Engineer: The target is a YCII-related domain-containing protein from Alphaproteobacteria: MANFIIIYHAATSYPSSPEEGKANQAKWMQWTKDLGDAMINPGTPLGKSMMVSSDGVSETDTGLTGYTVVEAPDLDAAVEIAKGCPYLDMGAVEVAEMKSMGG

The starting nanobody, numbered sequentially along its chain, is: QVKLEESGGGLVQAGGSLRLSCAASGSLDVFIPVGWFRQAPGKEREFVADIKIRDGKTYYADSVKGRFTIYRDNYKNTVYLQMNSLKPEDTAVYYCNAVERFFGFYYWGQGTQVTVSS

Backbone model:
């Protein structure tokens, strides 16, 4: 078992009617229920982000809109969880293992 | 949690005016549109007007064009619906509505009653 971050990238579409909105919210409730204890951190939506480098600070739209942390046995399983994520109706998600730094 | 709170409803004579307010619990910047739907007894909820938060563009149902004006105050995180030349057919519960731009969630206020007497 390991932890995996699901990173939500900038949305390219949104629910366009109250009916689509209701269906979207139902999908989020169902996905959360299906994950149960595997949802380690439900995450938050993210606002404006700033890029900080040795060259300075700039405002950037890096495509970060939120995140969730899940537990899964391996990357393939975490990807299967992400395939069910309702965010896919709005944009892409990126899945990566949160590796231990221990030695 | 996002909360939308309506106020400004009431009883008014035909030809009169009311201004509805929808106060958001946080920044309006988290929404794509904020606007109003209404529901008369025995009827389906219908679109009235909205304003796109990013660019300020407004949209109106044909039945209210020229009589209703939607606008916002970003400092107060509030959207207003100025309703002029009110008619008995405008009688309804008016609901504030917003679509959250990160996950696409729809949010609704509790509703405020507008009653237009002849």
């Amino acid at each position: 078992m390991a932890n995996f971050i699901i990173i939500y990238h900038a949305a390219t579409s949104y629910p366009s009617s109250p009916e689509e909105g209701k269906a979207n919210q139902a999908k989020w409730m169902q996905w959360t229920k299906d994950l149960g204890d595997a949802m380690i951190n439900p995450g938050t939506p993210l606002g404006k982000s700033m890029m900080v480098s040795s060259d300075g600070v700039s405002e950037t739209d890096t495509g970060l809109t939120g995140y969730t942390v899940v537990e899964a046995p391996d990357l393939d399983a975490a990807v299967e969880i992400a395939k069910g994520c309702p965010y896919l109706d709005m944009g892409a998600v990126e899945v990566a293992e949160m590796k231990s730094m221990g030695g | 949690q996002v909360k939308l709170e309506e106020s400004g409803g009431g009883l008014v004579q035909a030809g009169g005016s009311l201004r509805l307010s929808c106060a958001a619990s946080g920044s309006l910047d988290v929404f794509i549109p904020v606007g109003w739907f209404r529901q008369a007894p025995g009827k389906e909820r219908e679109f009235v007007a909205d304003i796109k938060i990013r660019d300020g563009k407004t949209y109106y149902a044909d039945s209210v064009k020229g009589r209703f004006t939607i606008y916002r105050d970003n400092y107060k995180n509030t959207v207003y619906l100025q309703m002029n030349s009110l008619k008995p057919e405008d009688t309804a519960v008016y609901y504030c509505n917003a679509v959250e731009r990160f996950f696409g969630f729809y949010y609704w206020g509790q509703g405020t009653q507008v009653t237009v007497s002849s």

Analyst: None of these binders has been made or tested; all structures and binding effects are computed predictions.

Engineer: In the first trial, is V30I+Y106W predicted to reduce binding to the target?

Analyst: No, to increase it, so this becomes the current lead. In CDR3, Trp106 keeps the tyrosine's contacts with target Pro15, Ser17, Pro18 and Gly21, adds Ser16, and hydrogen-bonds to the backbone of Pro15 instead of Ser17. Its broader ring plausibly covers this proline-rich stretch better. Position 30 in CDR1 has no consistent contact either way, but the edits come together, so neither can take the credit.

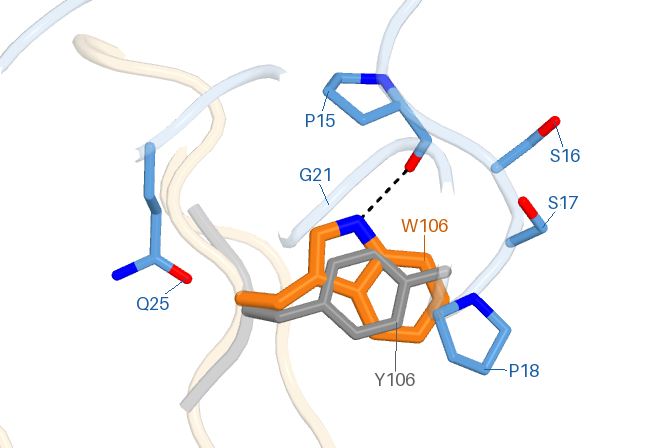
Y106W beside target Pro15, Ser16, Ser17, Pro18 and Gly21, with the old side chain gray, the new one orange and target residues blue. Each close-up shows one of several predicted models, with close polar atoms joined by dashes; a bond that most other predictions lack is treated as absent in the text.

Engineer: For F103V+F105Y, which way does predicted binding move?

Analyst: Downward, so the current lead stays. Both positions are in CDR3, facing a target helix. Val103 still touches target Trp28, and its backbone still hydrogen-bonds to Asn24 and Trp28. Tyr105 keeps target Gln25 but loses Trp28. Less coverage of that large ring might matter, though this trial cannot separate the edits.

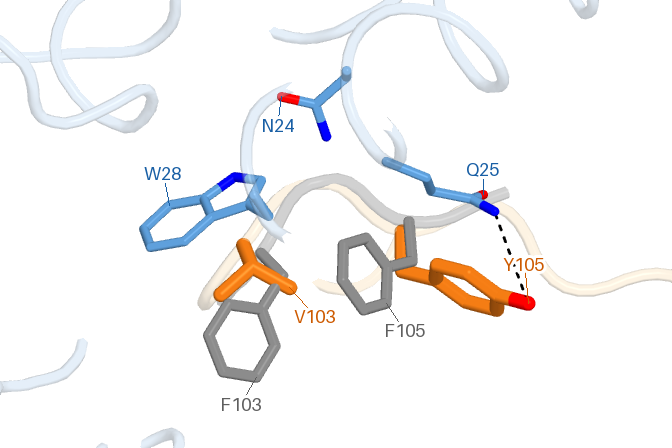
F103V+F105Y with target Asn24, Gln25 and Trp28.

Engineer: Does I32T leave the target bound more firmly than the current lead does, as modelled?

Analyst: No, less firmly, and it is dropped. Thr32 in CDR1 still meets target Tyr14, but binder Pro33 and Val99 lose that ring while Arg101 picks it up. A smaller, more polar side chain probably unsettles the hydrophobic cluster around the tyrosine.

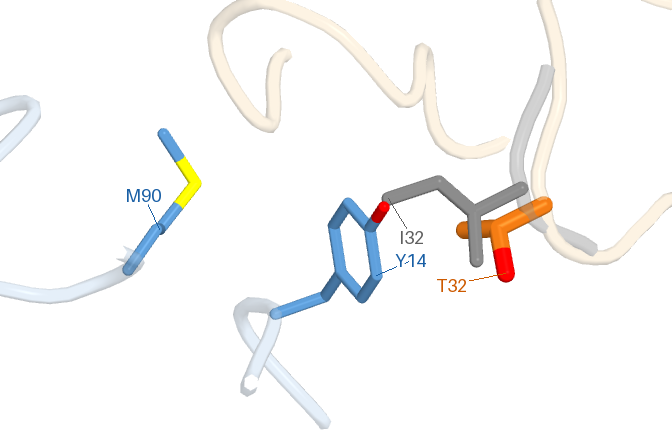
I32T with target Tyr14 and Met90.

Engineer: Is R101K expected to reduce binding?

Analyst: No, it is expected to increase it, and it joins the current lead. Lys101 in CDR3 keeps the positive charge and the hydrogen bond to the backbone of target Leu46, and now rests against Thr65. Binder Ile30 and Glu100 also reach target Pro45, and binder Asp29 bonds to the backbone of target Lys48. The slimmer tip may let both binder loops settle closer.

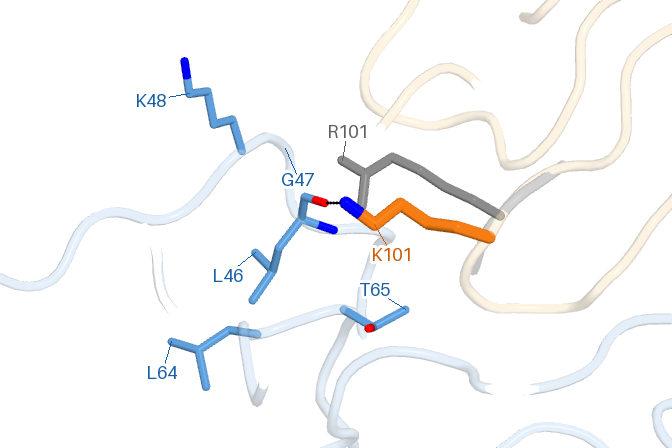
R101K among target Leu46, Gly47, Lys48, Leu64 and Thr65.

Engineer: What direction does the prediction take for F102M?

Analyst: Upward: binding improves, and the edit is carried forward. Met102 in CDR3 lies where the phenylalanine does, against target Tyr8 and Gly66 in the strands and Gly43, Thr44 and Pro45 in a loop, but no longer touches Tyr87. Since it adds no partners, I infer that a flexible, unbranched chain fits this recess better than a rigid ring.

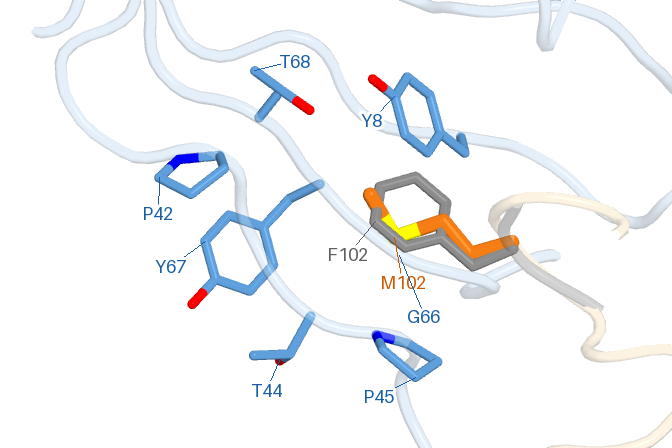
F102M with target Tyr8, Thr44, Pro45 and Gly66.

Engineer: I'm curious whether P33V gives a firmer predicted hold than the current lead.

Analyst: No, about as firm, so proline stays. Either residue at this CDR1 position sits against target Tyr14. Both are compact and nonpolar, which may be all this contact needs.

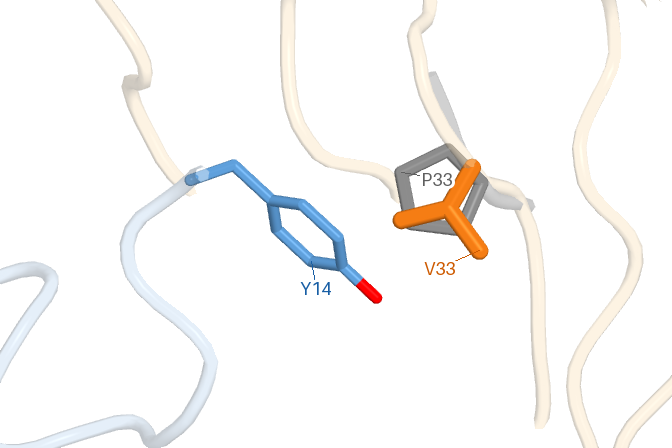
P33V next to target Tyr14.

Engineer: Does K52A+E100F reduce predicted binding?

Analyst: Yes, sharply, and the pair is discarded. Shortening Lys52 in CDR2 to alanine removes its contact with target Tyr14. Phe100 in CDR3 touches target Pro45 as the glutamate does, while binder Asp29 loses target Gly47. Uncovering Tyr14 could be costly, as could putting a bulky ring in place of an acid; either or both may be responsible.

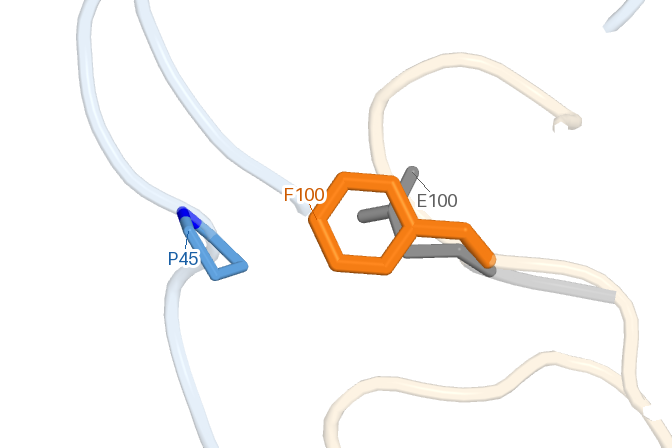
E100F next to target Pro45.

Engineer: For D29Y+D50M, is there a direction to the computed change in binding?

Analyst: No clear one, and the current lead stands. In CDR1, Tyr29 keeps target Gly47 and trades the aspartate's hydrogen bond to the Lys48 backbone for packing against that residue. Position 50 in CDR2 only grazes target Tyr14 in either form. Binder Lys101 gains a bond to the backbone of target Leu64. These exchanges may simply balance out.

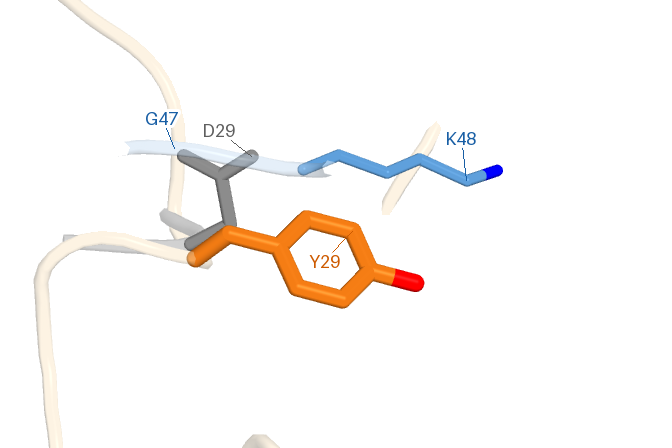
D29Y with target Gly47 and Lys48.

Engineer: Would P33D+K101H be expected to hold the target more firmly than the current lead?

Analyst: No, less firmly, so neither edit is kept. His101 preserves the lysine's contacts with target Leu46 and Thr65. Asp33, however, comes away from target Tyr14, as do binder Lys52 and Val99. A charge in that largely nonpolar cluster is a plausible cause, although the histidine may contribute.

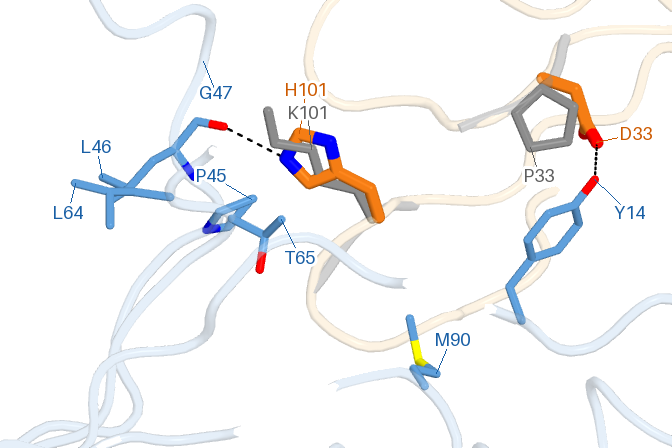
P33D+K101H with target Tyr14, Pro45, Leu46 and Thr65.

Engineer: Is G104A predicted to weaken binding?

Analyst: No, binding holds, and the current lead keeps its glycine. Ala104 in CDR3 retains the hydrogen bond from its backbone to target Asn24 and adds contacts with target Pro15 and Met90. There seems to be room for a methyl group, but filling it brings no clear benefit.

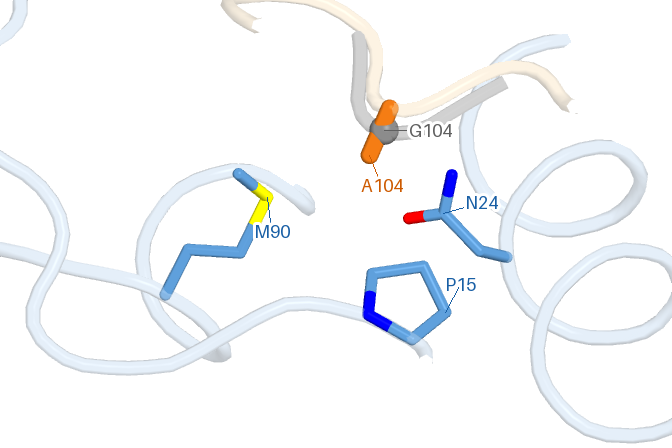
G104A with target Pro15, Asn24 and Met90.

Engineer: Which way does modelled binding go with M102L?

Analyst: Downward, so methionine remains. Leu102 keeps target Tyr8, Thr44, Pro45 and Gly66, loses Gly43, and picks up Thr65 and Tyr87. Binder Asp29 gains packing against target Lys48, but the backbone of binder Gly104 loses its bond to Asn24. The branched side chain may sit differently and displace CDR3, so similar hydrophobicity is apparently not enough.

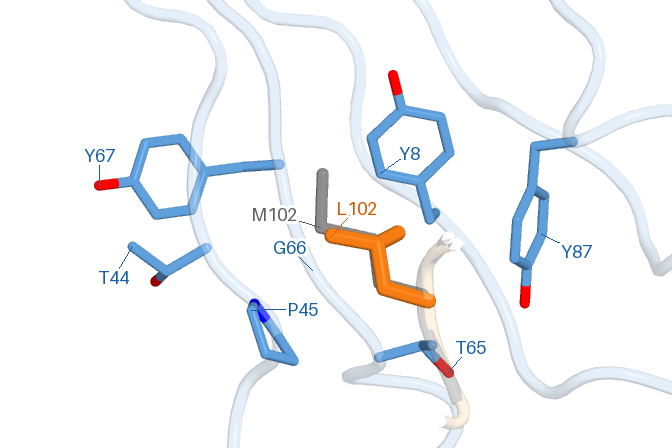
M102L with target Tyr8, Thr44, Pro45, Thr65, Gly66 and Tyr87.

Engineer: Does F103R bind the target more firmly than the current lead in the predictions?

Analyst: Yes, more firmly, and it is adopted. Arg103 lies against target Trp28 and bonds through its own backbone to Asn24 and Trp28, just as the phenylalanine does, so the contacts don't explain the gain. Arginine can offer a tryptophan both a long hydrocarbon stem and a cation–pi interaction, but that is conjecture here.

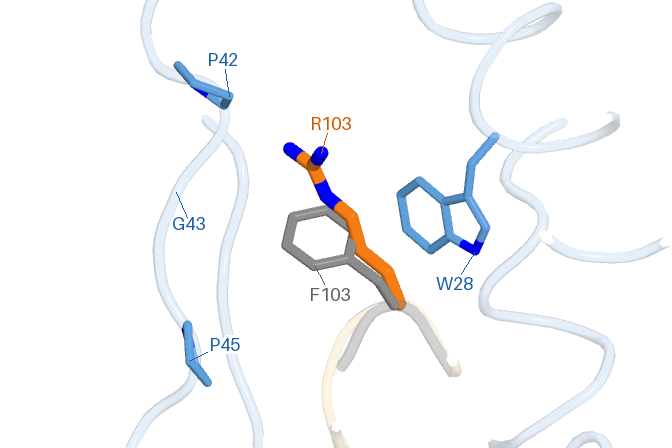
F103R with target Trp28, Pro42, Gly43 and Pro45.

Engineer: Does V99K+E100D lower the computed binding?

Analyst: Yes, by a large margin, and the current lead is unchanged. In CDR3, Lys99 still touches target Tyr14, but the shorter Asp100 no longer reaches Pro45. The framework's Phe37 and Trp108 both lose target Pro18, while binder Arg54 gains a bond to the backbone of target Thr60. Such scattered changes suggest the whole nanobody shifts, though I can't assign that to one edit.

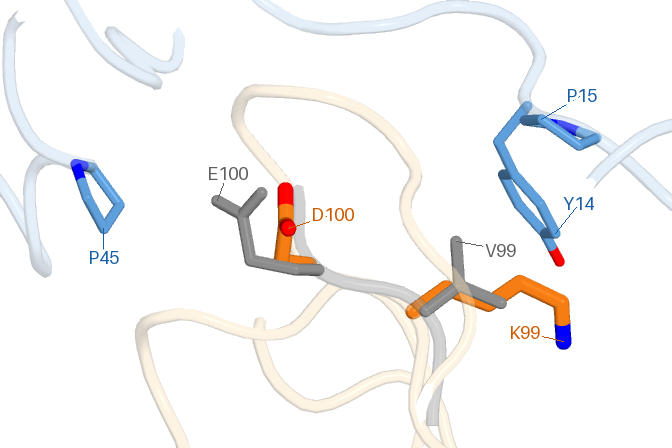
V99K+E100D with target Tyr14, Pro15 and Pro45.

Engineer: For K101Y+R103K, what is the expected direction?

Analyst: Downward: binding deteriorates, and both are left behind. Tyr101 keeps target Leu46 and Thr65 and adds Pro45, while Lys103 retains the arginine's contacts. Elsewhere, binder Ile30 loses Pro45, and binder Lys52 loses both its packing and its hydrogen bond with target Tyr14. The new ring may crowd its neighbours, or lysine may be a poorer partner for Trp28.

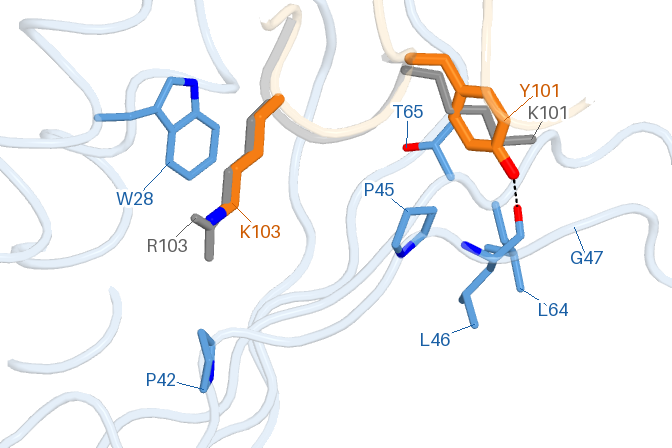
K101Y+R103K with target Trp28, Pro45, Leu46 and Thr65.

Engineer: Is M102Q+F105M predicted to grip more firmly than the current lead?

Analyst: No, about as firmly, so it is not taken up. Gln102, unbranched along its stem like methionine, keeps the same partners except target Gly43 and hydrogen-bonds to the backbones of Pro42 and Tyr67. Those bonds may offset the cost of burying an amide. Met105 preserves the contacts with target Gln25 and Trp28. Binder Arg103 gains a bond to the Pro42 backbone, while binder Glu100 loses Pro45.

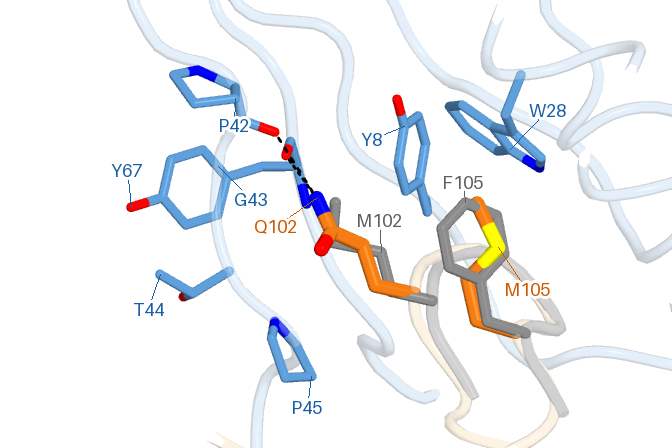
M102Q+F105M with target Tyr8, Trp28, Pro42, Thr44, Pro45 and Tyr67.

Engineer: Does F105Y alone reduce predicted binding?

Analyst: No, binding holds, and phenylalanine stays. This time Tyr105 touches both target Gln25 and Trp28, and binder Arg103 again bonds to the backbone of target Pro42. The hydroxyl seems tolerated. That casts suspicion on valine in the earlier F103V+F105Y trial, although the surrounding sequence has changed since.

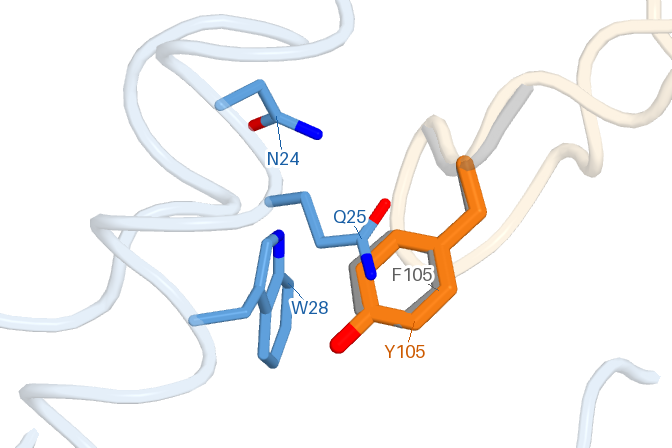
F105Y with target Asn24, Gln25 and Trp28.

Engineer: Which design comes out best overall?

Analyst: The one carrying V30I+R101K+F102M+F103R+Y106W. It is predicted to bind far better than the start, with a confidently modelled interface. Its sequence is: QVKLEESGGGLVQAGGSLRLSCAASGSLDIFIPVGWFRQAPGKEREFVADIKIRDGKTYYADSVKGRFTIYRDNYKNTVYLQMNSLKPEDTAVYYCNAVEKMRGFWYWGQGTQVTVSS

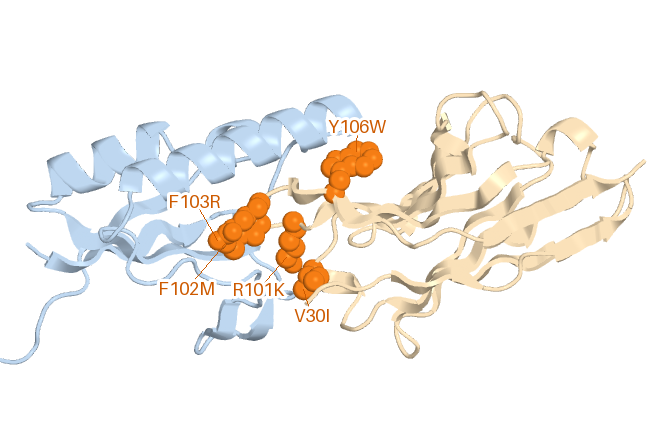
The final complex, with the target pale blue, the binder pale orange and side chains that differ from the start shown as orange spheres.

Engineer: What does this target want from a binder?

Analyst: The predictions favor an interface carried mainly by CDR3. They prefer lysine to arginine at 101, beside target Leu46 and Thr65, and a slender, flexible side chain at 102, with methionine ahead of phenylalanine and leucine. Arginine is favored at 103 against target Trp28, where the binder's backbone also supplies hydrogen bonds. Position 104 takes glycine or alanine, and 105 takes phenylalanine or tyrosine. Tryptophan at 106, introduced alongside Ile30, covers the stretch from target Pro15 to Gly21, with framework Phe37 and Trp108 also meeting Pro18.

They also favor keeping target Tyr14 surrounded by nonpolar residues at binder positions 32, 33 and 99, together with Lys52, while binder Ile30 and Glu100 rest on target Pro45. Avoid threonine at 32 and leucine at 102. Be wary, too, of charges at 33 or 99, truncating Lys52, replacing Glu100, a ring at 101 or valine at 103, though each of those fares poorly only as part of a pair.